# Substitutions in a minibinder against pyridoxine 5'-phosphate synthase

The target is pyridoxine 5'-phosphate synthase from Wolbachia sp. subsp. Drosophila simulans.

Target sequence: MKLGVNIDHVATLRNARGTSYPDPLKAAEIAIDAGADFITVHLREDRRHIRDEDVFNLKKSISTELNLEIAATEEMLEIAKKVKPYSISIVPEKREELTTEGGLDIVNMHSKLSSIIEEMHSSSIKVSLFIDPNIDQLKYLEKLGTKPDIIEIHTGDYCDNPSEKKLQLITNAAEYVNKLGIECHAGHGITYEHAKKMTRIPHISALNIGHYLISEAVFYGLHSVVKTMKMTMSN

Starting binder, the first reference: GRSRSGRFTAAEDEFDARMKFHFKIYQEAYRKYGPAAFNRRDIAFLRQAFRNFVRRGDDALAAAVLRLLRKLL

The two are predicted to dock like this:
């Protein structure tokens, strides 16, 4: 199972005083050295943490794939075409773009998403969609004119208040995505205990983890936290 | 022996439990992948784990950290 490390909150801390530290590129290099299979950053429209220069520096310098999380906007798609990351992840940033659970509202956005997937594929950029583990959203994947390369299942509701029912919803979602021939990832709110549970779910091939790793790194160091997470996922 | 004497806070006990978990994972990594899976950052972590286990009076764990360090240095 692959580990994607989101380093957004390294940039949050740097921006709190407007210093050059902590450096997101240095954090990415440490995470990769510890076993991260890819690096994820979210370039928000408001640039509250990651900045444009961080994205370009990461793409130029890291030895693994870069996954760029963005809103479904023309500005962000143009930036993606200039950066040429391995993949983009379309994530909601505005209330009208998200469900009450926090994933993309595919029901309302499927036509727009179809166009985005085609545009990104024309630039040889893979597309991931961040979607709730909910059949009402997932069934609208079949309305996409071009399939995304990846579906990342939103695990936030499970991770906030775990239950067997919610774990089964994630399991059913992964199975559905697999039947469509689409690669399945999972992310949001994942801790060591959550990751161990996620390794038992068939068809989930990667976890994308950020806030927990950066939070634990404050006490235990980023290298050992990422290494421990990667090893936890391999047992 | 137990290292809980009442002189450690709940936060200190949680930190110790996490250090034990990380060290267990490092031991498993060594068994599975050998010394090639370790670099100077891993050695820095193991030195931190050693200091923690000495402070806690966990002599067996402190000795286990030293045994792993000797295999890596």
């Amino acid at each position: 199972m692959k580990l994607g490390v989101n380093i957004d909150h390294v940039a949050t801390l740097r921006n709190a005083r407007g210093t050059s530290y902590p450096d997101p590129l240095k954090a990415a290099e440490i995470a990769i050295d510890a076993g991260a299979d890819f690096i994820t950053v979210h370039l928000r429209e408001d640039r509250r943490h990651i900045r444009d220069e961080d994205v370009f520096n990461l793409k130029k310098s890291i030895s693994t794939e870069l996954n760029l999380e963005i809103a479904a906007t023309e500005e962000m798609l143009e930036i993606a075409k200039k950066v040429k990351p391995y993949s983009i992840s379309i994530v909601p940033e505005k209330r009208e773009e998200l469900t009450t659970e926090g994933g993309l509202d595919i029901v309302n956005m499927h036509s727009k998403l179809s166009s985005i997937i085609e545009e990104m594929h024309s630039s040889s950029i893979k597309v991931s969609l961040f979607i709730d583990p909910n059949i009402d959203q997932l069934k609208y994947l079949e309305k996409l004119g071009t399939k995304p390369d990846i579906i990342e299942i939103h695990t936030g509701d499970y991770c906030d208040n775990p239950s067997e029912k919610k774990l089964q919803l994630i399991t059913n979602a992964a199975e559905y995505v697999n039947k469509l021939g689409i690669e399945c990832h999972a992310g949001h709110g994942i801790t060591y205990e959550h990751a161990k549970k996620m390794t038992r779910i068939p068809h989930i091939s990667a976890l994308n983890i950020g806030h927990y790793l950066i939070s634990e790194a404050v006490f235990y160091g980023l290298h050992s936290v990422v290494k421990t997470m990667k090893m936890t996922m391999s047992n | 022996g137990r290292s809980r004497s009442g002189r450690f806070t709940a936060a200190e006990d949680e930190f110790d439990a996490r250090m034990k978990f990380h060290f267990k994972i490092y031991q498993e990594a060594y068994r599975k992948y050998g010394p090639a899976a370790f670099n100077r950052r891993d050695i820095a972590f193991l030195r931190q784990a050693f200091r923690n286990f000495v402070r806690r009076g966990d002599d067996a764990l402190a000795a286990a950290v030293l045994r792993l360090l000797r295999k890596l240095l």

All structures and outcomes here are computed predictions, and none has been tested experimentally.

## Variant 1: D42G

With D42G, the design is expected to be a weaker binder. Asp42, in binder helix 2, forms a salt bridge with target Lys227 and a hydrogen bond to target His223. With glycine, the binder cannot be placed reliably, perhaps because these bonds vanish or the helix loosens. The reference is unchanged.

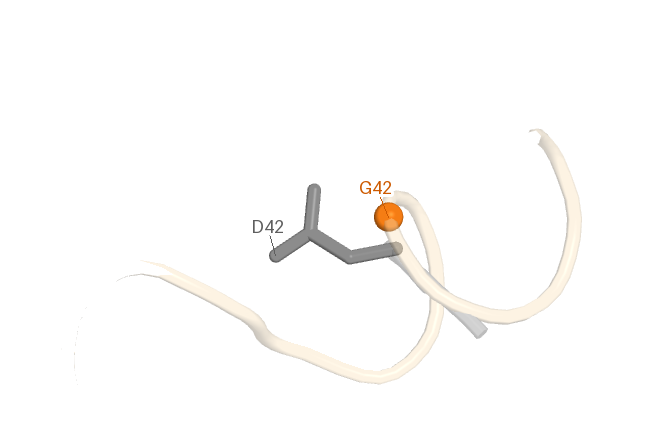
D42G, with the old binder laid onto the new pose, the old side chain gray and the new residue orange; target residues, otherwise blue, are too distant to draw. Here and below, any dashes link polar atoms that lie close in one sampled model; the description keeps to bonds found in a majority of the models.

## Variant 2: F15H and Q48R

Together, F15H and Q48R are expected to make a weaker binder. Phe15 in helix 1 rests against target Tyr220, while Gln48 in helix 2 only grazes target Phe219 and Tyr220. The variant has no dependable pose and is dropped. A more polar ring may suit this aromatic patch poorly, but either substitution could be responsible.

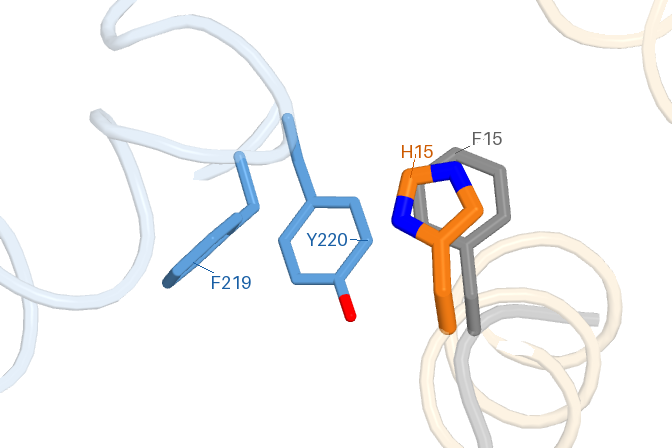
F15H beside target Phe219 and Tyr220.

## Variant 3: R31E

R31E leaves predicted binding about the same. Neither side chain at this helix 1 position contacts the target steadily, which may explain why charge reversal is tolerated. Binder Met19 and His22 lose their packing against target Tyr220 without evident cost. Arg31 stays.

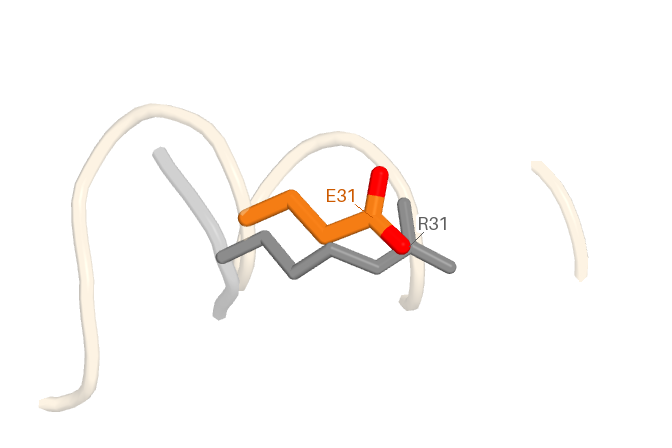
R31E, with no target residue near enough to draw.

## Variant 4: A60R

The A60R variant is expected to bind much like the reference. Position 60, in helix 3, makes no lasting target contact before or after. Binder His22 loses its hydrogen bond to target Thr228, and binder Ala29 its contact with target Met231. The substitution is not kept.

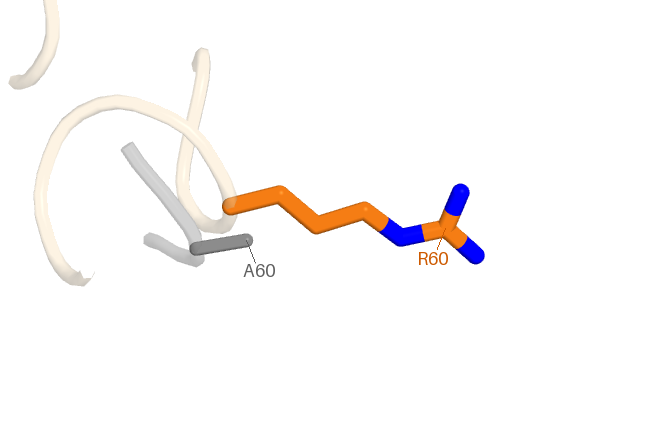
A60R, with no target residue within drawing range.

## Variant 5: E14V and M19Y

Combining E14V and M19Y in helix 1 brings no real change in expected binding. Position 14 still just brushes target Tyr220, and Tyr19 lies against that ring as methionine did. Binder Tyr26 and Gln48 gain hydrogen bonds while Phe15 and His22 lose packing against Tyr220, possibly an even trade. The reference stands.

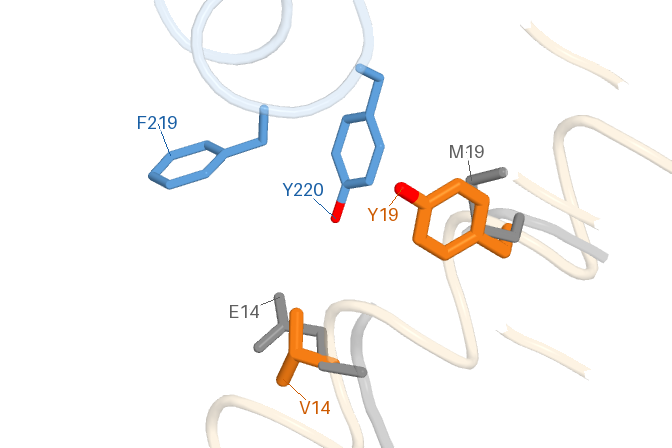
M19Y and E14V near target Phe219 and Tyr220.

## Variant 6: A29I and R41Y

The variant carrying A29I and R41Y is expected to be a stronger binder. In helix 1, Ala29 touches only target Met231, whereas the larger isoleucine also reaches Lys227. In helix 2, Tyr41 keeps arginine's contact with target His223 but gives up the salt bridge to Asp33.

Binder Tyr26 trades packing against target Lys227 for a hydrogen bond to Ser224, and binder Asp42 loses its bond to His223. More buried nonpolar surface may explain the gain, though neither substitution is tested alone. This becomes the reference.

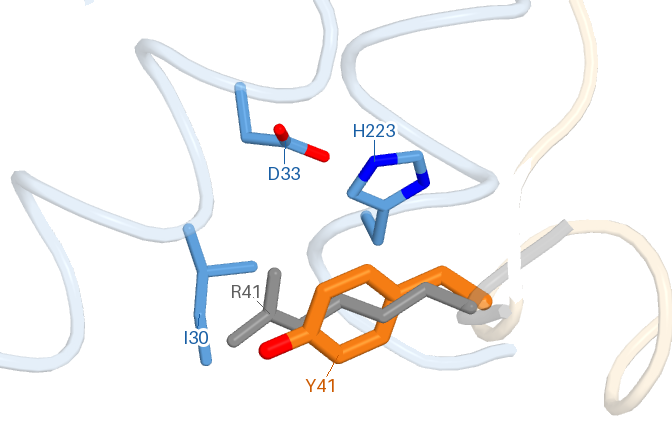
R41Y with target Ile30, Asp33 and His223.

## Variant 7: I29A and F50Y

I29A with F50Y is expected to give a comparable binder. Alanine keeps target Met231 but no longer reaches Lys227, which binder Tyr26 now contacts, perhaps in compensation. Position 50 in helix 2 stays off the interface. Isoleucine thus seems dispensable in this setting, but the reference retains Ile29 and Phe50.

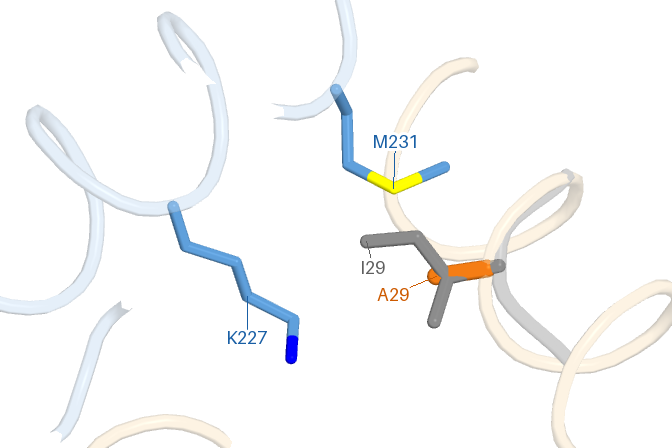
I29A next to target Lys227 and Met231.

## Variant 8: Y41R and R47F

Predicted binding holds level with Y41R and R47F. Arg41 restores the salt bridge to target Asp33 and lies against Ile30 and His223, while position 47 in helix 2 has no steady partner. Either residue appears workable at 41, so neither reversal assigns the earlier gain to one substitution. The reference is unchanged.

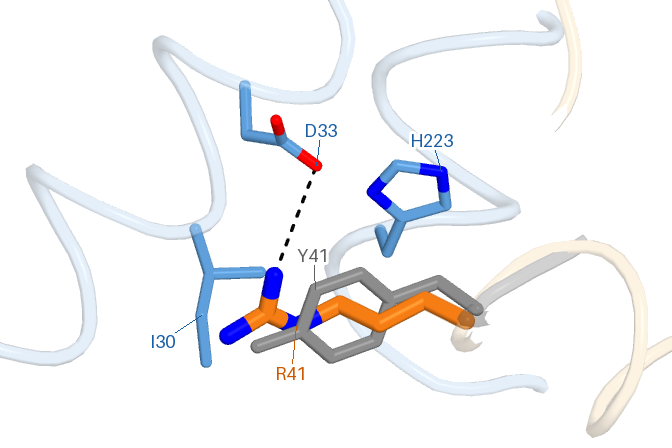
Y41R with target Ile30, Asp33 and His223.

## Variant 9: Y33I and D42K

A far weaker binder is expected from Y33I and D42K. In the reference, binder Tyr33 in helix 1 touches target Met231, and Asp42 pairs with target Lys227. No reliable pose emerges for the variant, which is discarded. Lysine facing lysine would plausibly repel, consistent with D42G in suggesting that the acid matters, although Y33I may contribute.

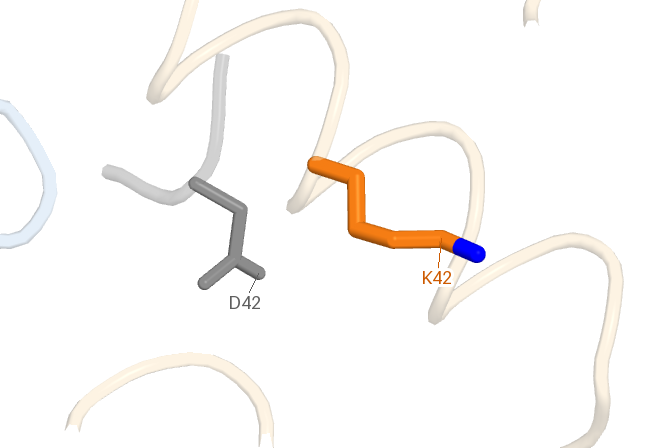
D42K, with the old binder laid onto the new pose and no target residue close enough to draw.

## Variant 10: F15Y and R18G

With F15Y and R18G, both in helix 1, the design is expected to be a far stronger binder. Tyr15 keeps phenylalanine's packing against target Phe219 and Tyr220 and adds a backbone hydrogen bond to Tyr220. Arg18 lay against target Tyr192 and Tyr220, hydrogen-bonded to Tyr212 and formed a salt bridge with Glu216; glycine merely grazes Tyr220.

The contacts alone hardly explain so large a gain. Removing the long arginine may let the helix settle better against the aromatic patch. Both substitutions enter the reference.

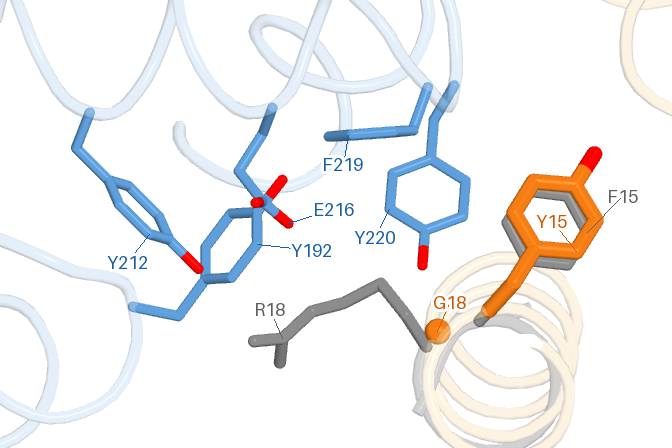
F15Y and R18G among target Tyr192, Tyr212, Glu216, Phe219 and Tyr220.

## Variant 11: E14R and G18R

E14R plus G18R is expected to yield a weaker binder. Position 14 remains marginal, and Arg18 recovers its former contacts. However, binder Tyr15 loses target Phe219 and its backbone bond to Tyr220, and binder His22 loses packing against target Tyr192. This suggests that arginine's own contacts come at its neighbours' expense, though E14R cannot be excluded. Neither is kept.

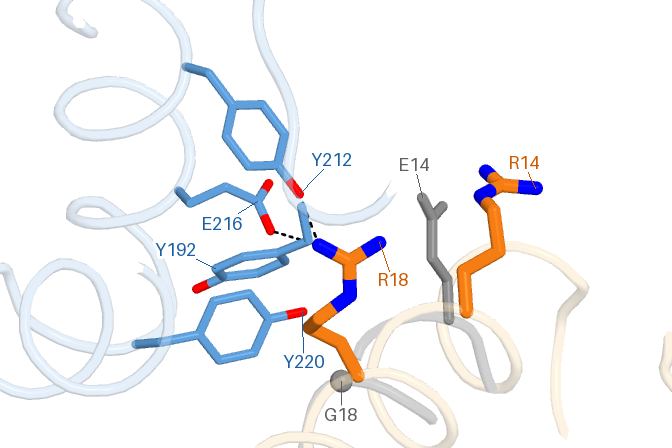
G18R and E14R with target Tyr192, Tyr212, Glu216 and Tyr220.

## Variant 12: N39K

The N39K variant is expected to be a weaker binder. Asn39, in the loop after helix 1, hydrogen-bonds to target Asp33. Lysine touches the same residue, bonds to its backbone and adds a salt bridge. Meanwhile, binder Tyr26, Glu28 and Tyr41 lose packing against target Ser224, Met231 and Ile30, respectively. New polar contacts, which compete with water, may not repay those losses. Asn39 stays.

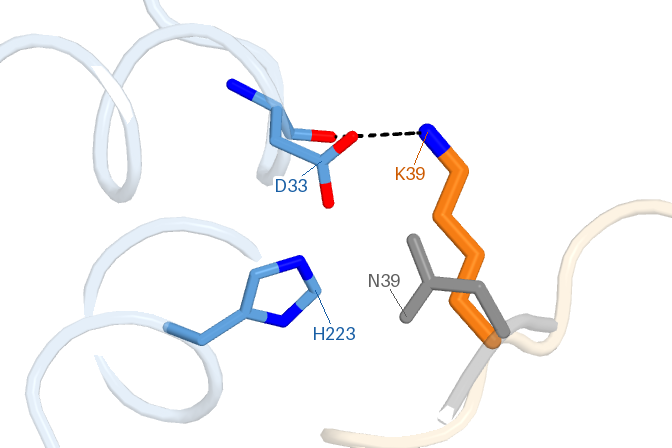
N39K near target Asp33 and His223.

## Variant 13: F21Y

F21Y is expected to produce a stronger binder. This helix 1 ring keeps its place against target Tyr192 and Thr228, and now also touches Lys196 and hydrogen-bonds to Thr232. Tyrosine adds only a hydroxyl, so the gain likely comes from finding a polar partner while preserving the ring's fit. Binder Tyr26 also regains its bond to target Ser224. This variant becomes the reference.

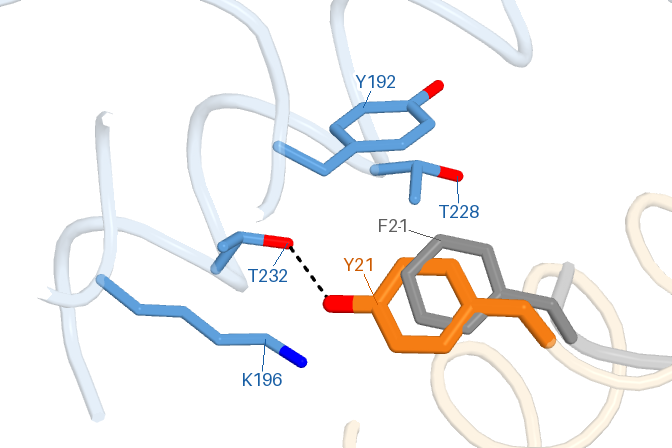
F21Y with target Tyr192, Lys196, Thr228 and Thr232.

## Variant 14: R7I and F45L

R7I and F45L make little difference to predicted binding. Loop position 7 has no steady target contact, and leucine in helix 2 meets target Ser224 as Phe45 did, so a ring seems unnecessary there. Binder His22 loses its bonds to target Tyr192 and Ser224, while binder Asn39 gains one to His223. The reference stands.

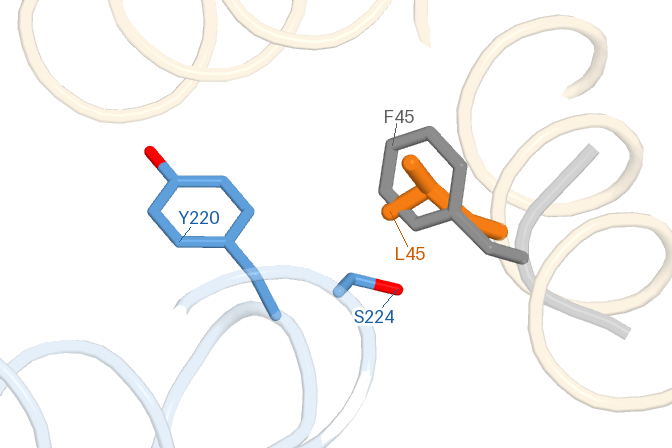
F45L beside target Tyr220 and Ser224.

## Variant 15: H22I

With H22I, a similarly strong binder is expected. His22 in helix 1 hydrogen-bonds to target Tyr192, Ser224 and Thr228 and also touches Tyr220 and Val225. Isoleucine retains only packing against Tyr220 and Thr228. Histidine's bonds may do little more than repay the cost of burying a polar ring. The reference keeps His22.

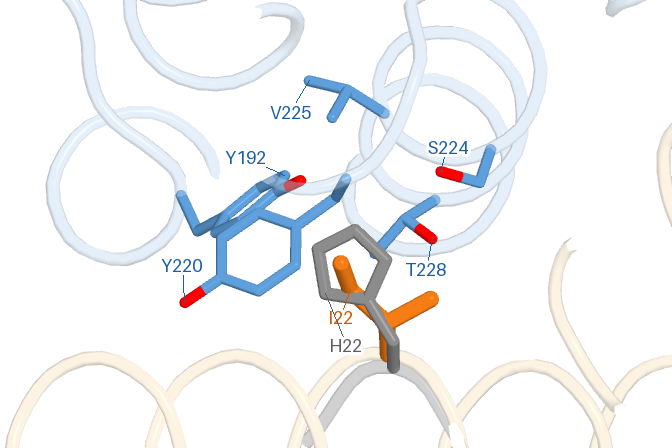
H22I among target Tyr192, Tyr220, Ser224, Val225 and Thr228.

## Variant 16: E28S

Expected binding is essentially unchanged by E28S. Glu28 in helix 1 hydrogen-bonds to the target's terminal Asn235, whereas serine only skims Met231. That peripheral bond seems to matter little, as do the bonds binder His22 loses to target Ser224 and Thr228. Glu28 stays.

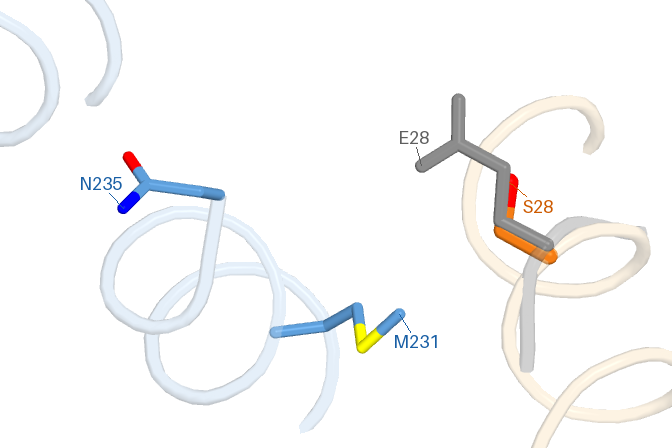
E28S near target Met231 and Asn235.

## Variant 17: H22V and I29F

Pairing H22V with I29F is expected to give a weaker binder. Val22 reaches only target Thr228, lacking the Tyr220 contact that isoleucine kept. Phe29 still meets target Lys227 and Met231, but binder Ala37 loses its backbone bond to Lys227, and Asp42 its packing there. Valine may be too small, phenylalanine too bulky, or both. Neither is adopted.

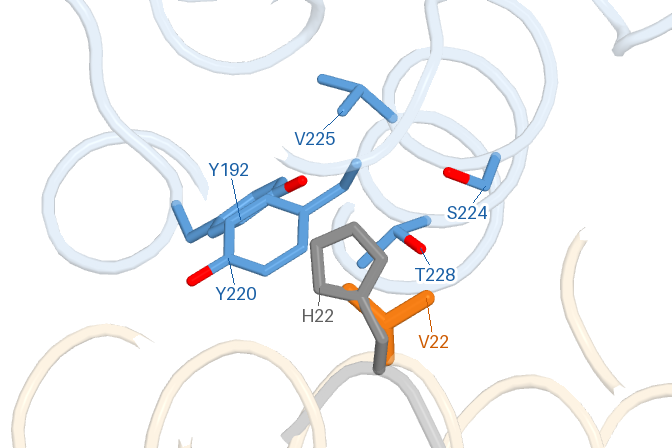
H22V among target Tyr192, Tyr220, Ser224, Val225 and Thr228.

## Variant 18: Y21N and Y26E

After Y21N and Y26E, the design is expected to be a far weaker binder. Helix 1 loses both the ring that spans target Tyr192, Lys196, Thr228 and Thr232 and the ring that covers Ser224, and no trustworthy pose remains. Smaller polar side chains probably cannot replace that packing, though their effects cannot be separated. The variant is dropped.

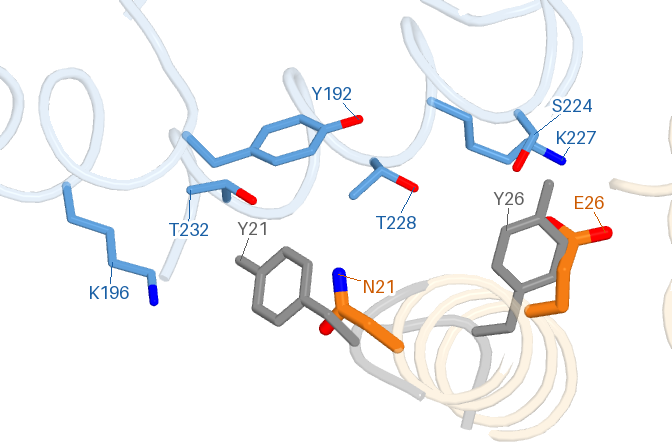
Y21N and Y26E with target Tyr192, Lys196, Ser224, Lys227, Thr228 and Thr232.

## The design with F15Y, R18G, F21Y, A29I and R41Y

Variant 13 is the best overall. It is expected to be a far stronger binder than the starting design, with moderate confidence in its modelled interface.

Final sequence: GRSRSGRFTAAEDEYDAGMKYHFKIYQEIYRKYGPAAFNRYDIAFLRQAFRNFVRRGDDALAAAVLRLLRKLL

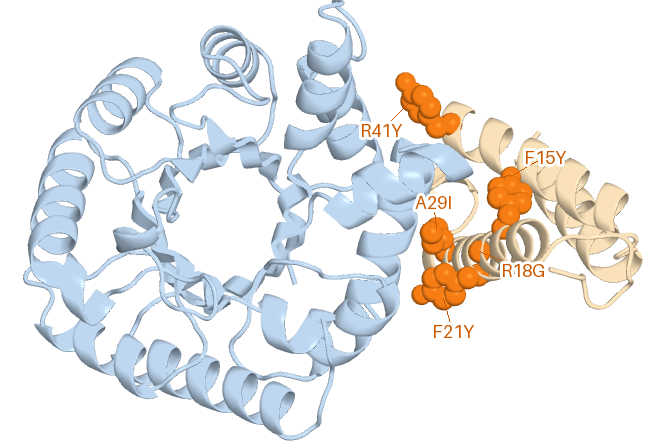
The final complex, with the target pale blue, the binder pale orange and side chains that differ from the start as orange spheres.

## What the predictions favor

Binder helix 1 carries most of the interface. The predictions favor Tyr15 against target Phe219 and Tyr220, in combination with Gly18, and Tyr21 reaching target Thr232. They also support keeping Tyr26 over target Ser224 and, in helix 2, Asp42 opposite target Lys227.

Other binder positions appear more permissive: histidine or isoleucine at 22, isoleucine or alanine at 29, tyrosine or arginine at 41, and phenylalanine or leucine at 45. Ile29 with Tyr41 is nevertheless preferred to Ala29 with Arg41.

The predictions argue against Lys39 and Gly42. On the less direct evidence of paired substitutions, they also disfavor Lys42, His15 with Arg48, restoring Arg18, Val22 with Phe29, and replacing both Tyr21 and Tyr26 with smaller polar residues.